The target was a nuclear transport factor 2 family protein from Flavobacterium, or possibly one domain of it: MNKTHFDVVEDADMRLSDALVSQDVGALLHLLHPDAIYTSPHGEVFVGSRNCPASNPQLYRITRLETLERTINFFNSVAVVTAIEKREGLYMDIPFKDLYSTTRMWRFNRNWQMIAATSVII

The starting binder was a nanobody: DVQLVESGGGSVQAGGSLRLSCAASGKNSRFYVMGWFRQAPGKEREGVAAGFRTRGKTYYADSVKGRFTVSLDNAENTVYLQMNSLKPEDTALYYCAAARSTYNGKFPEETMRYWGQGTQVTVSS

Co-folded model of the target and the binder:
Amino acid sequence: MNKTHFDVVEDADMRLSDALVSQDVGALLHLLHPDAIYTSPHGEVFVGSRNCPASNPQLYRITRLETLERTINFFNSVAVVTAIEKREGLYMDIPFKDLYSTTRMWRFNRNWQMIAATSVII
Amino acid sequence: DVQLVESGGGSVQAGGSLRLSCAASGKNSRFYVMGWFRQAPGKEREGVAAGFRTRGKTYYADSVKGRFTVSLDNAENTVYLQMNSLKPEDTALYYCAAARSTYNGKFPEETMRYWGQGTQVTVSS
């Protein structure tokens, strides 16, 4: 097992959660690959980190996030994180509070950046 | 800072029961998995049982299935190990352990980042 990479990816994934809850767009963009791809729970695909909904807190912001389970798997230079998360927040000023099954893909190239993510409501 | 504090160890005759408790405290101490490891003299430490906070998922080593029950009390942030039908072979130092993430959905020792000091369980014949 890649224990050192495990600790670094776990830390990066936790810093992503912190950036989302604090609406820290600068930290978020630092953790995302510029060409990162996000597929929303409604099936909409966003290409590019600046196009991700969380990059526009006026449109979409998570106000509370609780990670209930996280599993990390490594595939060479890619780490795949799966998580069960409770997310609360606002989308287009409409409150939401849902449980999500989320997959996030991190790639190492000098540092770890998230290259893709998808969520489903469960 | 995070602390795991075990209690409930002691001495018991074979066939008896003990209940171990491990309370987690400190900042960010609501872990995704909490469980128990044990180490007998001259043996490698082994996983005994674990509970996952959210889905009622549990893990048990084959040697304790049917005799031990793990439970996680979210309100008290405490994991318990009910040990029934104890055998001399269960004699060991029992450690509470916790993790924020798992590797491949397993309960491997190397992913546990937080550990208690251990509580001794002694089972006499």
């Amino acid at each position: 097992m890649n224990k050192t990479h495990f600790d670094v990816v776990e830390d990066a994934d936790m810093r992503l959660s912190d950036a989302l809850v604090s609406q820290d767009v600068g930290a978020l963009l630092h953790l995302l690959h510029p060409d990162a791809i996000y597929t929303s729970p409604h099936g909409e695909v966003f290409v590019g980190s600046r196009n991700c909904p969380a990059s526009n807190p006026q449109l979409y912001r998570i106000t509370r996030l609780e990670t209930l389970e996280r599993t990390i798997n490594f595939f060479n230079s890619v780490a795949v994180v799966t998580a069960i998360e409770k997310r609360e927040g606002l989308y287009m000023d409409i409150p939401f509070k849902d449980l999500y099954s989320t997959t996030r893909m991190w790639r190492f190239n000098r540092n770890w950046q998230m290259i893709a993510a998808t969520s489903v409501i469960i | 800072d995070v602390q795991l504090v075990e209690s409930g160890g002691g001495s018991v005759q074979a066939g008896g029961s003990l209940r171990l408790s491990c309370a987690a405290s400190g900042k960010n101490s609501r872990f995704y998995v909490m469980g128990w490891f044990r180490q007998a003299p001259g043996k490698e430490r082994e996983g005994v049982a674990a509970g996952f906070r959210t889905r009622g998922k549990t893990y048990y080593a084959d040697s304790v299935k049917g005799r031990f029950t793990v439970s996680l009390d979210n309100a008290e942030n405490t994991v318990y190990l009910q040990m029934n039908s104890l055998k001399p072979e269960d004699t060991a130092l029992y450690y509470c352990a916790a993790a924020r993430s798992t590797y491949n959905g397993k309960f491997p020792e190397e992913t546990m980042r937080y550990w208690g000091q251990g509580t001794q369980v002694t089972v006499s014949s």

The site combined a largely acidic helix, bearing the target's Phe6, Asp7, Glu10, Asp11 and Met14, with a strand running from Glu66 to Phe74. The nanobody's CDR1 and CDR2 loops met the strand, while CDR3 reached both elements. Residues are numbered sequentially along each chain, not by an antibody scheme.

All structures and changes in binding came from computation, not experiment. Each mutant was compared with the template, the best design up to that point.

## Thr54 to Lys, Gly105 to Ser

In CDR2, Thr54, which lay against the target's Leu68, became Lys. In CDR3, Gly105, which grazed the target's Thr71, became Ser. The pair was predicted to diminish binding, and no reliable pose emerged. Lysine's length or the loss of glycine's flexibility could have been responsible.

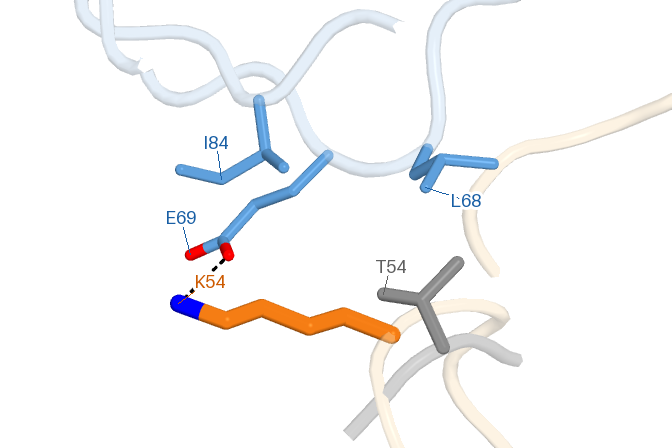
Thr54 to Lys near Leu68, Glu69 and Ile84, with the old side chain gray, the new one orange and target residues blue. Here and below, any dashes link polar atoms that lie close in one sampled model; the text follows the consensus of the predictions, so the two can differ.

## Arg113 to Leu

Arg113 of CDR3, salt-bridged to the target's Asp7, was replaced by Leu. This mutant was less likely to bind, by the model, and could not be placed confidently. Leucine probably suited the acidic helix poorly, having no charge to offer it.

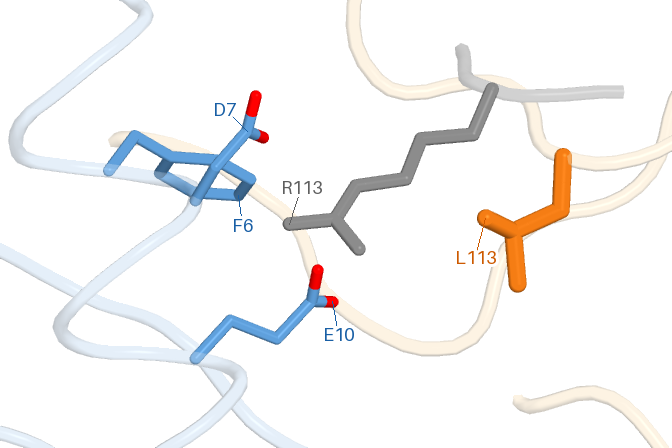
Arg113 to Leu beside the target's Phe6, Asp7 and Glu10.

## Thr111 to Phe

Thr111 of CDR3 rested on the target's Phe6. Changing it to Phe was expected to reduce affinity, and left the binding geometry uncertain. Aromatic rings often pair well, but this one may have been too bulky for the space.

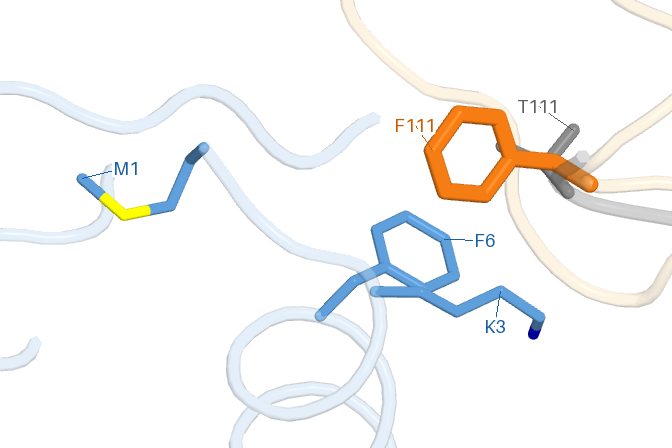
Thr111 to Phe with the target's Met1, Lys3 and Phe6.

## Tyr32 to Asp, Ser101 to Thr

Tyr32 of CDR1, lying along the target's Thr67 to Arg70, became Asp. Ser101 of CDR3 became Thr; it had touched the target's Phe6 and Ile72 and hydrogen-bonded to Glu10 and Arg70. The mutant was predicted to bind worse, with no dependable pose. Aspartate may have repelled Glu69, or threonine's extra methyl may have crowded a snug position.

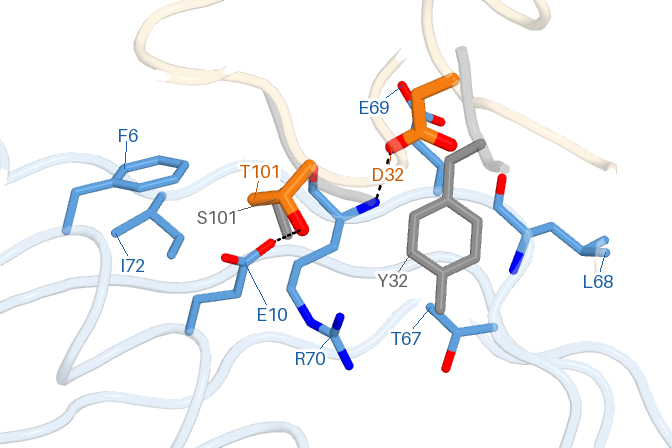
Tyr32 to Asp and Ser101 to Thr amid the target's Phe6, Glu10, Thr67 to Arg70, and Ile72.

## Arg55 to Thr

Threonine replaced Arg55 of CDR2, the salt-bridge partner of the target's Glu69. Predicted binding diminished, and the model settled on no convincing complex. A short, neutral side chain presumably could not stand in for the charge pair.

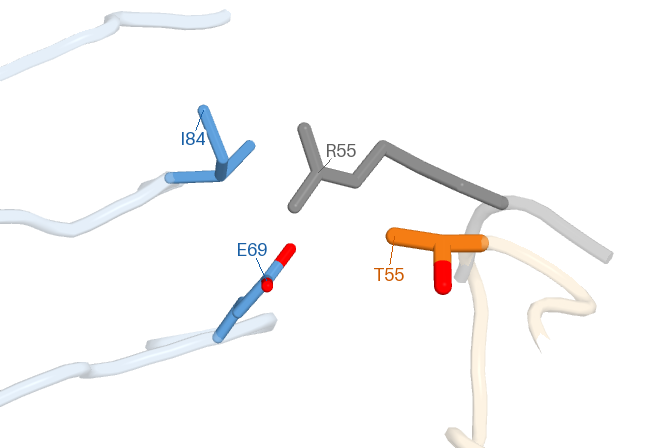
Arg55 to Thr near the target's Glu69 and Ile84.

## Arg100 to Asn

Arg100 of CDR3, which leaned on the target's Met14, became Asn. Expected affinity was about the same. Asn100 made a backbone hydrogen bond with the target's Arg70, but the Arg53 salt bridge to Glu66 disappeared, as did hydrogen bonds from the Ser101 backbone to Glu10 and from Thr102 to Thr71. Gain and losses may have cancelled, and the template was kept.

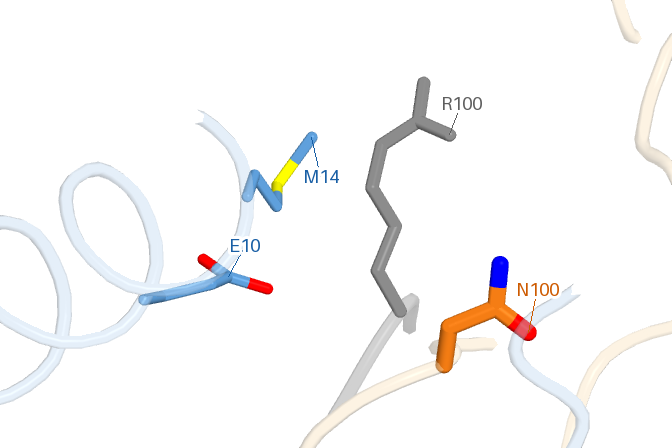
Arg100 to Asn beside the target's Glu10 and Met14.

## Thr111 to Asn

Thr111, the CDR3 neighbor of the target's Phe6, was changed to Asn. By the model, binding became less likely, and no pose could be trusted. A polar amide was probably a poorer partner for the ring than methyl-bearing threonine.

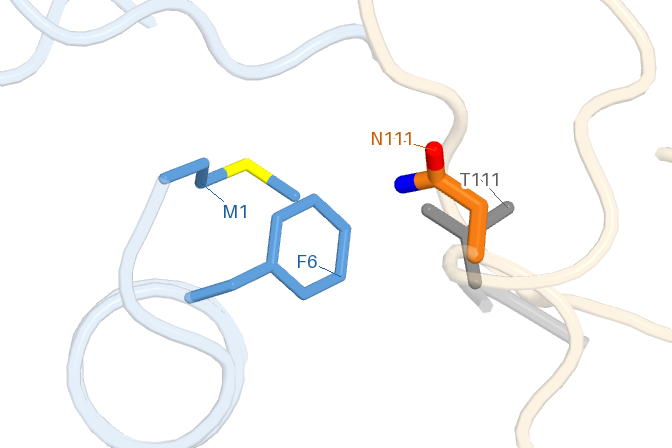
Thr111 to Asn with the target's Met1 and Phe6.

## Thr111 to Ile

Isoleucine next took the place of Thr111 against the target's Phe6. Predicted binding hardly changed, so Thr stayed. Ile111 touched both Phe6 and Met1, and the binder's Asn104 met the target's Asn73. Together, the substitutions here suggested a preference for a compact, beta-branched side chain with some nonpolar surface.

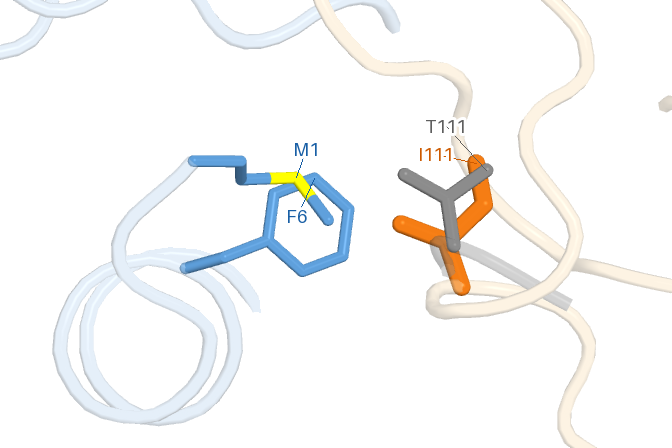
Thr111 to Ile with the target's Met1 and Phe6.

## Tyr32 to Thr

Tyr32, spanning the target's Thr67 to Arg70, was shortened to Thr. The mutation was expected to enhance affinity and gave the new template. Thr32 touched Glu69 and hydrogen-bonded to the Arg70 backbone. The binder's Arg100 reached Glu10, while Ser101 lost its hydrogen bond to Arg70. A smaller residue may have let the loops settle differently on the strand.

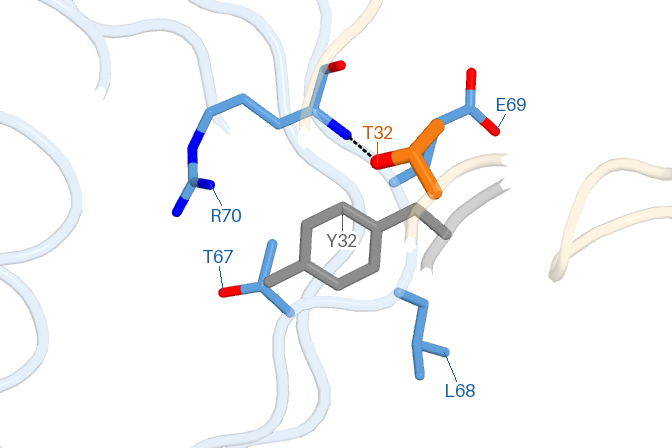
Tyr32 to Thr along the target's Thr67 to Arg70.

## Thr32 to Val

Valine, similar in shape but without a hydroxyl, replaced Thr32, which touched the target's Glu69 and bonded to the Arg70 backbone. This mutant was predicted to bind better and became the template. Val32 lay against Thr67, Leu68 and Glu69. The binder's Thr54 and Lys57 engaged Glu69, by packing and a salt bridge respectively, and the Arg100 backbone bonded to Arg70. These gains apparently outweighed the lost hydrogen bond.

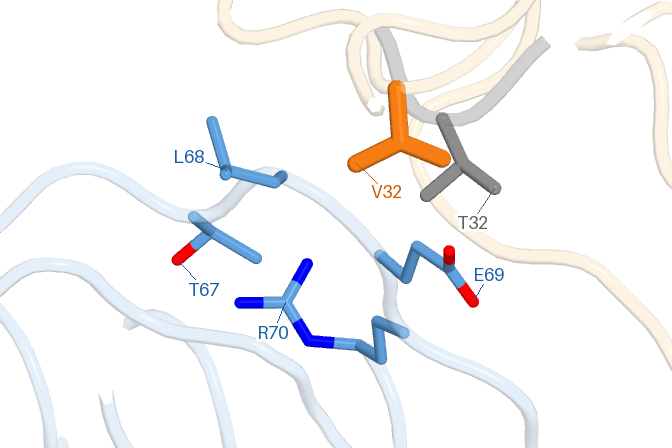
Thr32 to Val along the target's Thr67 to Arg70.

## Thr102 to Ile

Thr102 of CDR3 paired its backbone with the target's Arg70 and Ile72, and its hydroxyl bonded to Thr71 and the Arg70 backbone. Mutation to Ile was predicted to diminish binding. The backbone pairing survived, but the hydroxyl's bonds vanished, Tyr103 left the target's Phe6 and Phe74, and Asn104 lost a backbone bond to Thr71. The hydroxyl seemed to help seat this whole stretch.

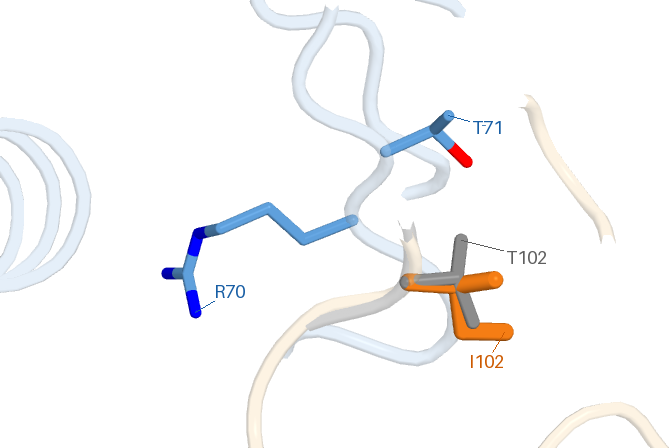
Thr102 to Ile beside the target's Arg70 and Thr71.

## Val32 to Thr, Pro108 to Leu

Val32, resting on the target's Thr67 to Glu69, returned to Thr, while Pro108 of CDR3, which had no lasting target contact, became Leu. The mutant was more likely to bind, by the model, and both mutations were carried forward.

Thr32 regained its bond to the Arg70 backbone, while the Lys57 salt bridge and the bonds of Arg100 and the Thr102 hydroxyl to Arg70 were lost. Only Leu108 distinguished this mutant from the earlier, surpassed Thr32 template, so it appeared responsible. It made no persistent target contact either, leaving its benefit unexplained; an effect on loop shape was possible.

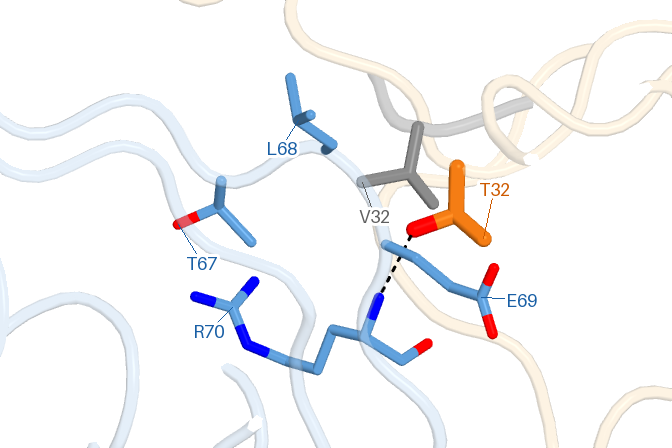
Val32 to Thr along the target's Thr67 to Arg70.

## Arg30 to Phe

Arg30 of CDR1, which only brushed the target's Thr67, became Phe. No clear change in affinity was expected, and the template stood. The ring settled on Thr67, but packing of Thr54 on Ile84 and of Arg113 on Asp7 was lost, perhaps offsetting it.

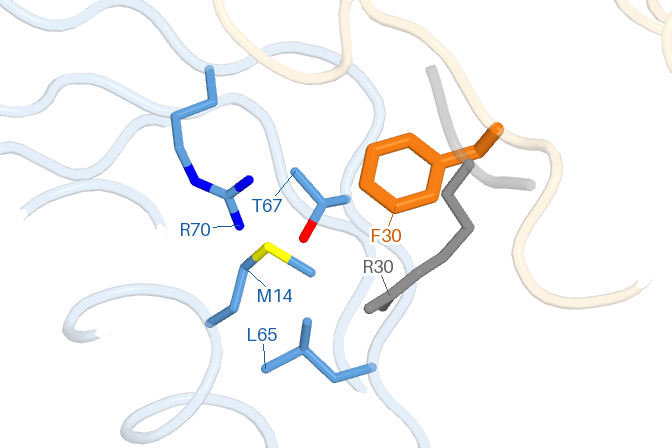
Arg30 to Phe near the target's Met14, Leu65, Thr67 and Arg70.

## Thr54 to Ser

Thr54 now touched the target's Leu68, Glu69 and Ile84 and hydrogen-bonded to Glu69. Trimming it to Ser left predicted binding much the same, and Thr was retained. Ser54 kept only the Glu69 interactions, suggesting that the methyl group contributed little.

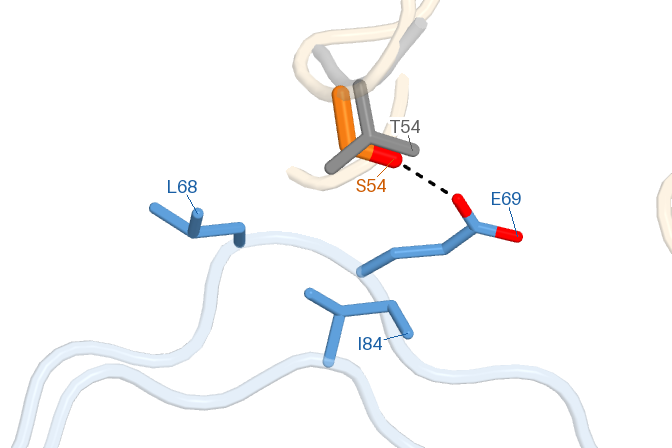
Thr54 to Ser beside the target's Leu68, Glu69 and Ile84.

## Arg30 to Asp, Thr32 to Tyr

Arg30, at the fringe of the target's Thr67, became Asp. Thr32, touching Glu69 and bonded to the Arg70 backbone, reverted to Tyr. The combination was predicted to boost binding and was adopted.

Asp30 still only skimmed Thr67, and Tyr32 lay on Glu69. The binder's Arg53 gained a hydrogen bond to the Thr67 backbone, while Thr54 left Ile84. These contacts did not readily explain the gain, and neither mutation was tested alone on this template. Since Thr had earlier outperformed Tyr, the preference at position 32 may have depended on the surrounding sequence.

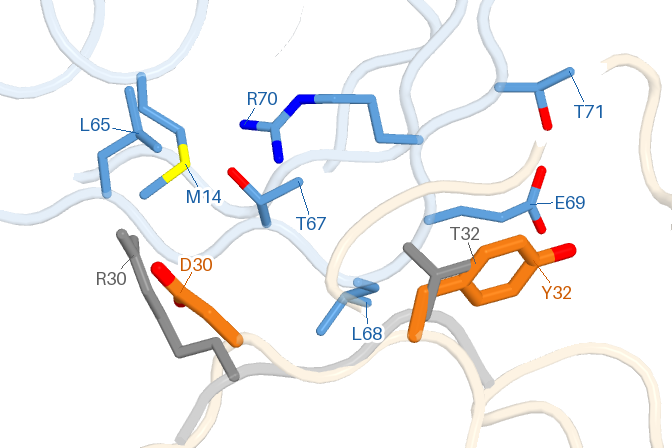
Arg30 to Asp and Thr32 to Tyr near the target's Met14, Leu65 and Thr67 to Thr71.

## The final design

That mutant was the best overall: DVQLVESGGGSVQAGGSLRLSCAASGKNSDFYVMGWFRQAPGKEREGVAAGFRTRGKTYYADSVKGRFTVSLDNAENTVYLQMNSLKPEDTALYYCAAARSTYNGKFLEETMRYWGQGTQVTVSS

It differed from the start only by Asp30 and Leu108, yet was predicted to bind far better, with a confidently modelled interface.

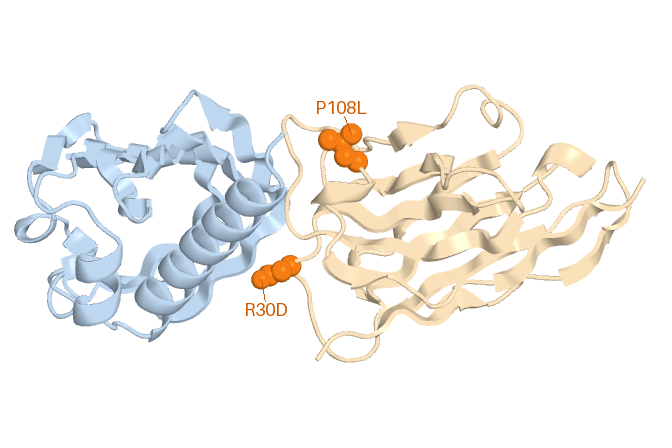
The final complex, with the target pale blue, the binder pale orange and the side chains that differ from the start as orange spheres.

The predictions favored a binder that paired its CDR3 backbone with the target's strand, with a hydroxyl at Thr102 for Thr71 and a small Ser101 bonded to Glu10. They favored arginines facing the acidic residues: Arg53 at Glu66, Arg55 at Glu69, and Arg113 at Asp7, Glu10 and Asp11. Around the target's Phe6, they favored Tyr103 and a compact Thr or Ile at 111.

Position 54 accepted either Thr or Ser, and position 32 took Thr, Val or Tyr according to context. Leu108 and, less certainly, Asp30 were favored despite little direct contact. The predictions argued against neutral replacements for Arg55 or Arg113, loss of the Thr102 hydroxyl, and Phe or Asn at 111. Lys54 with Ser105, and Asp32 with Thr101, were disfavored as pairs.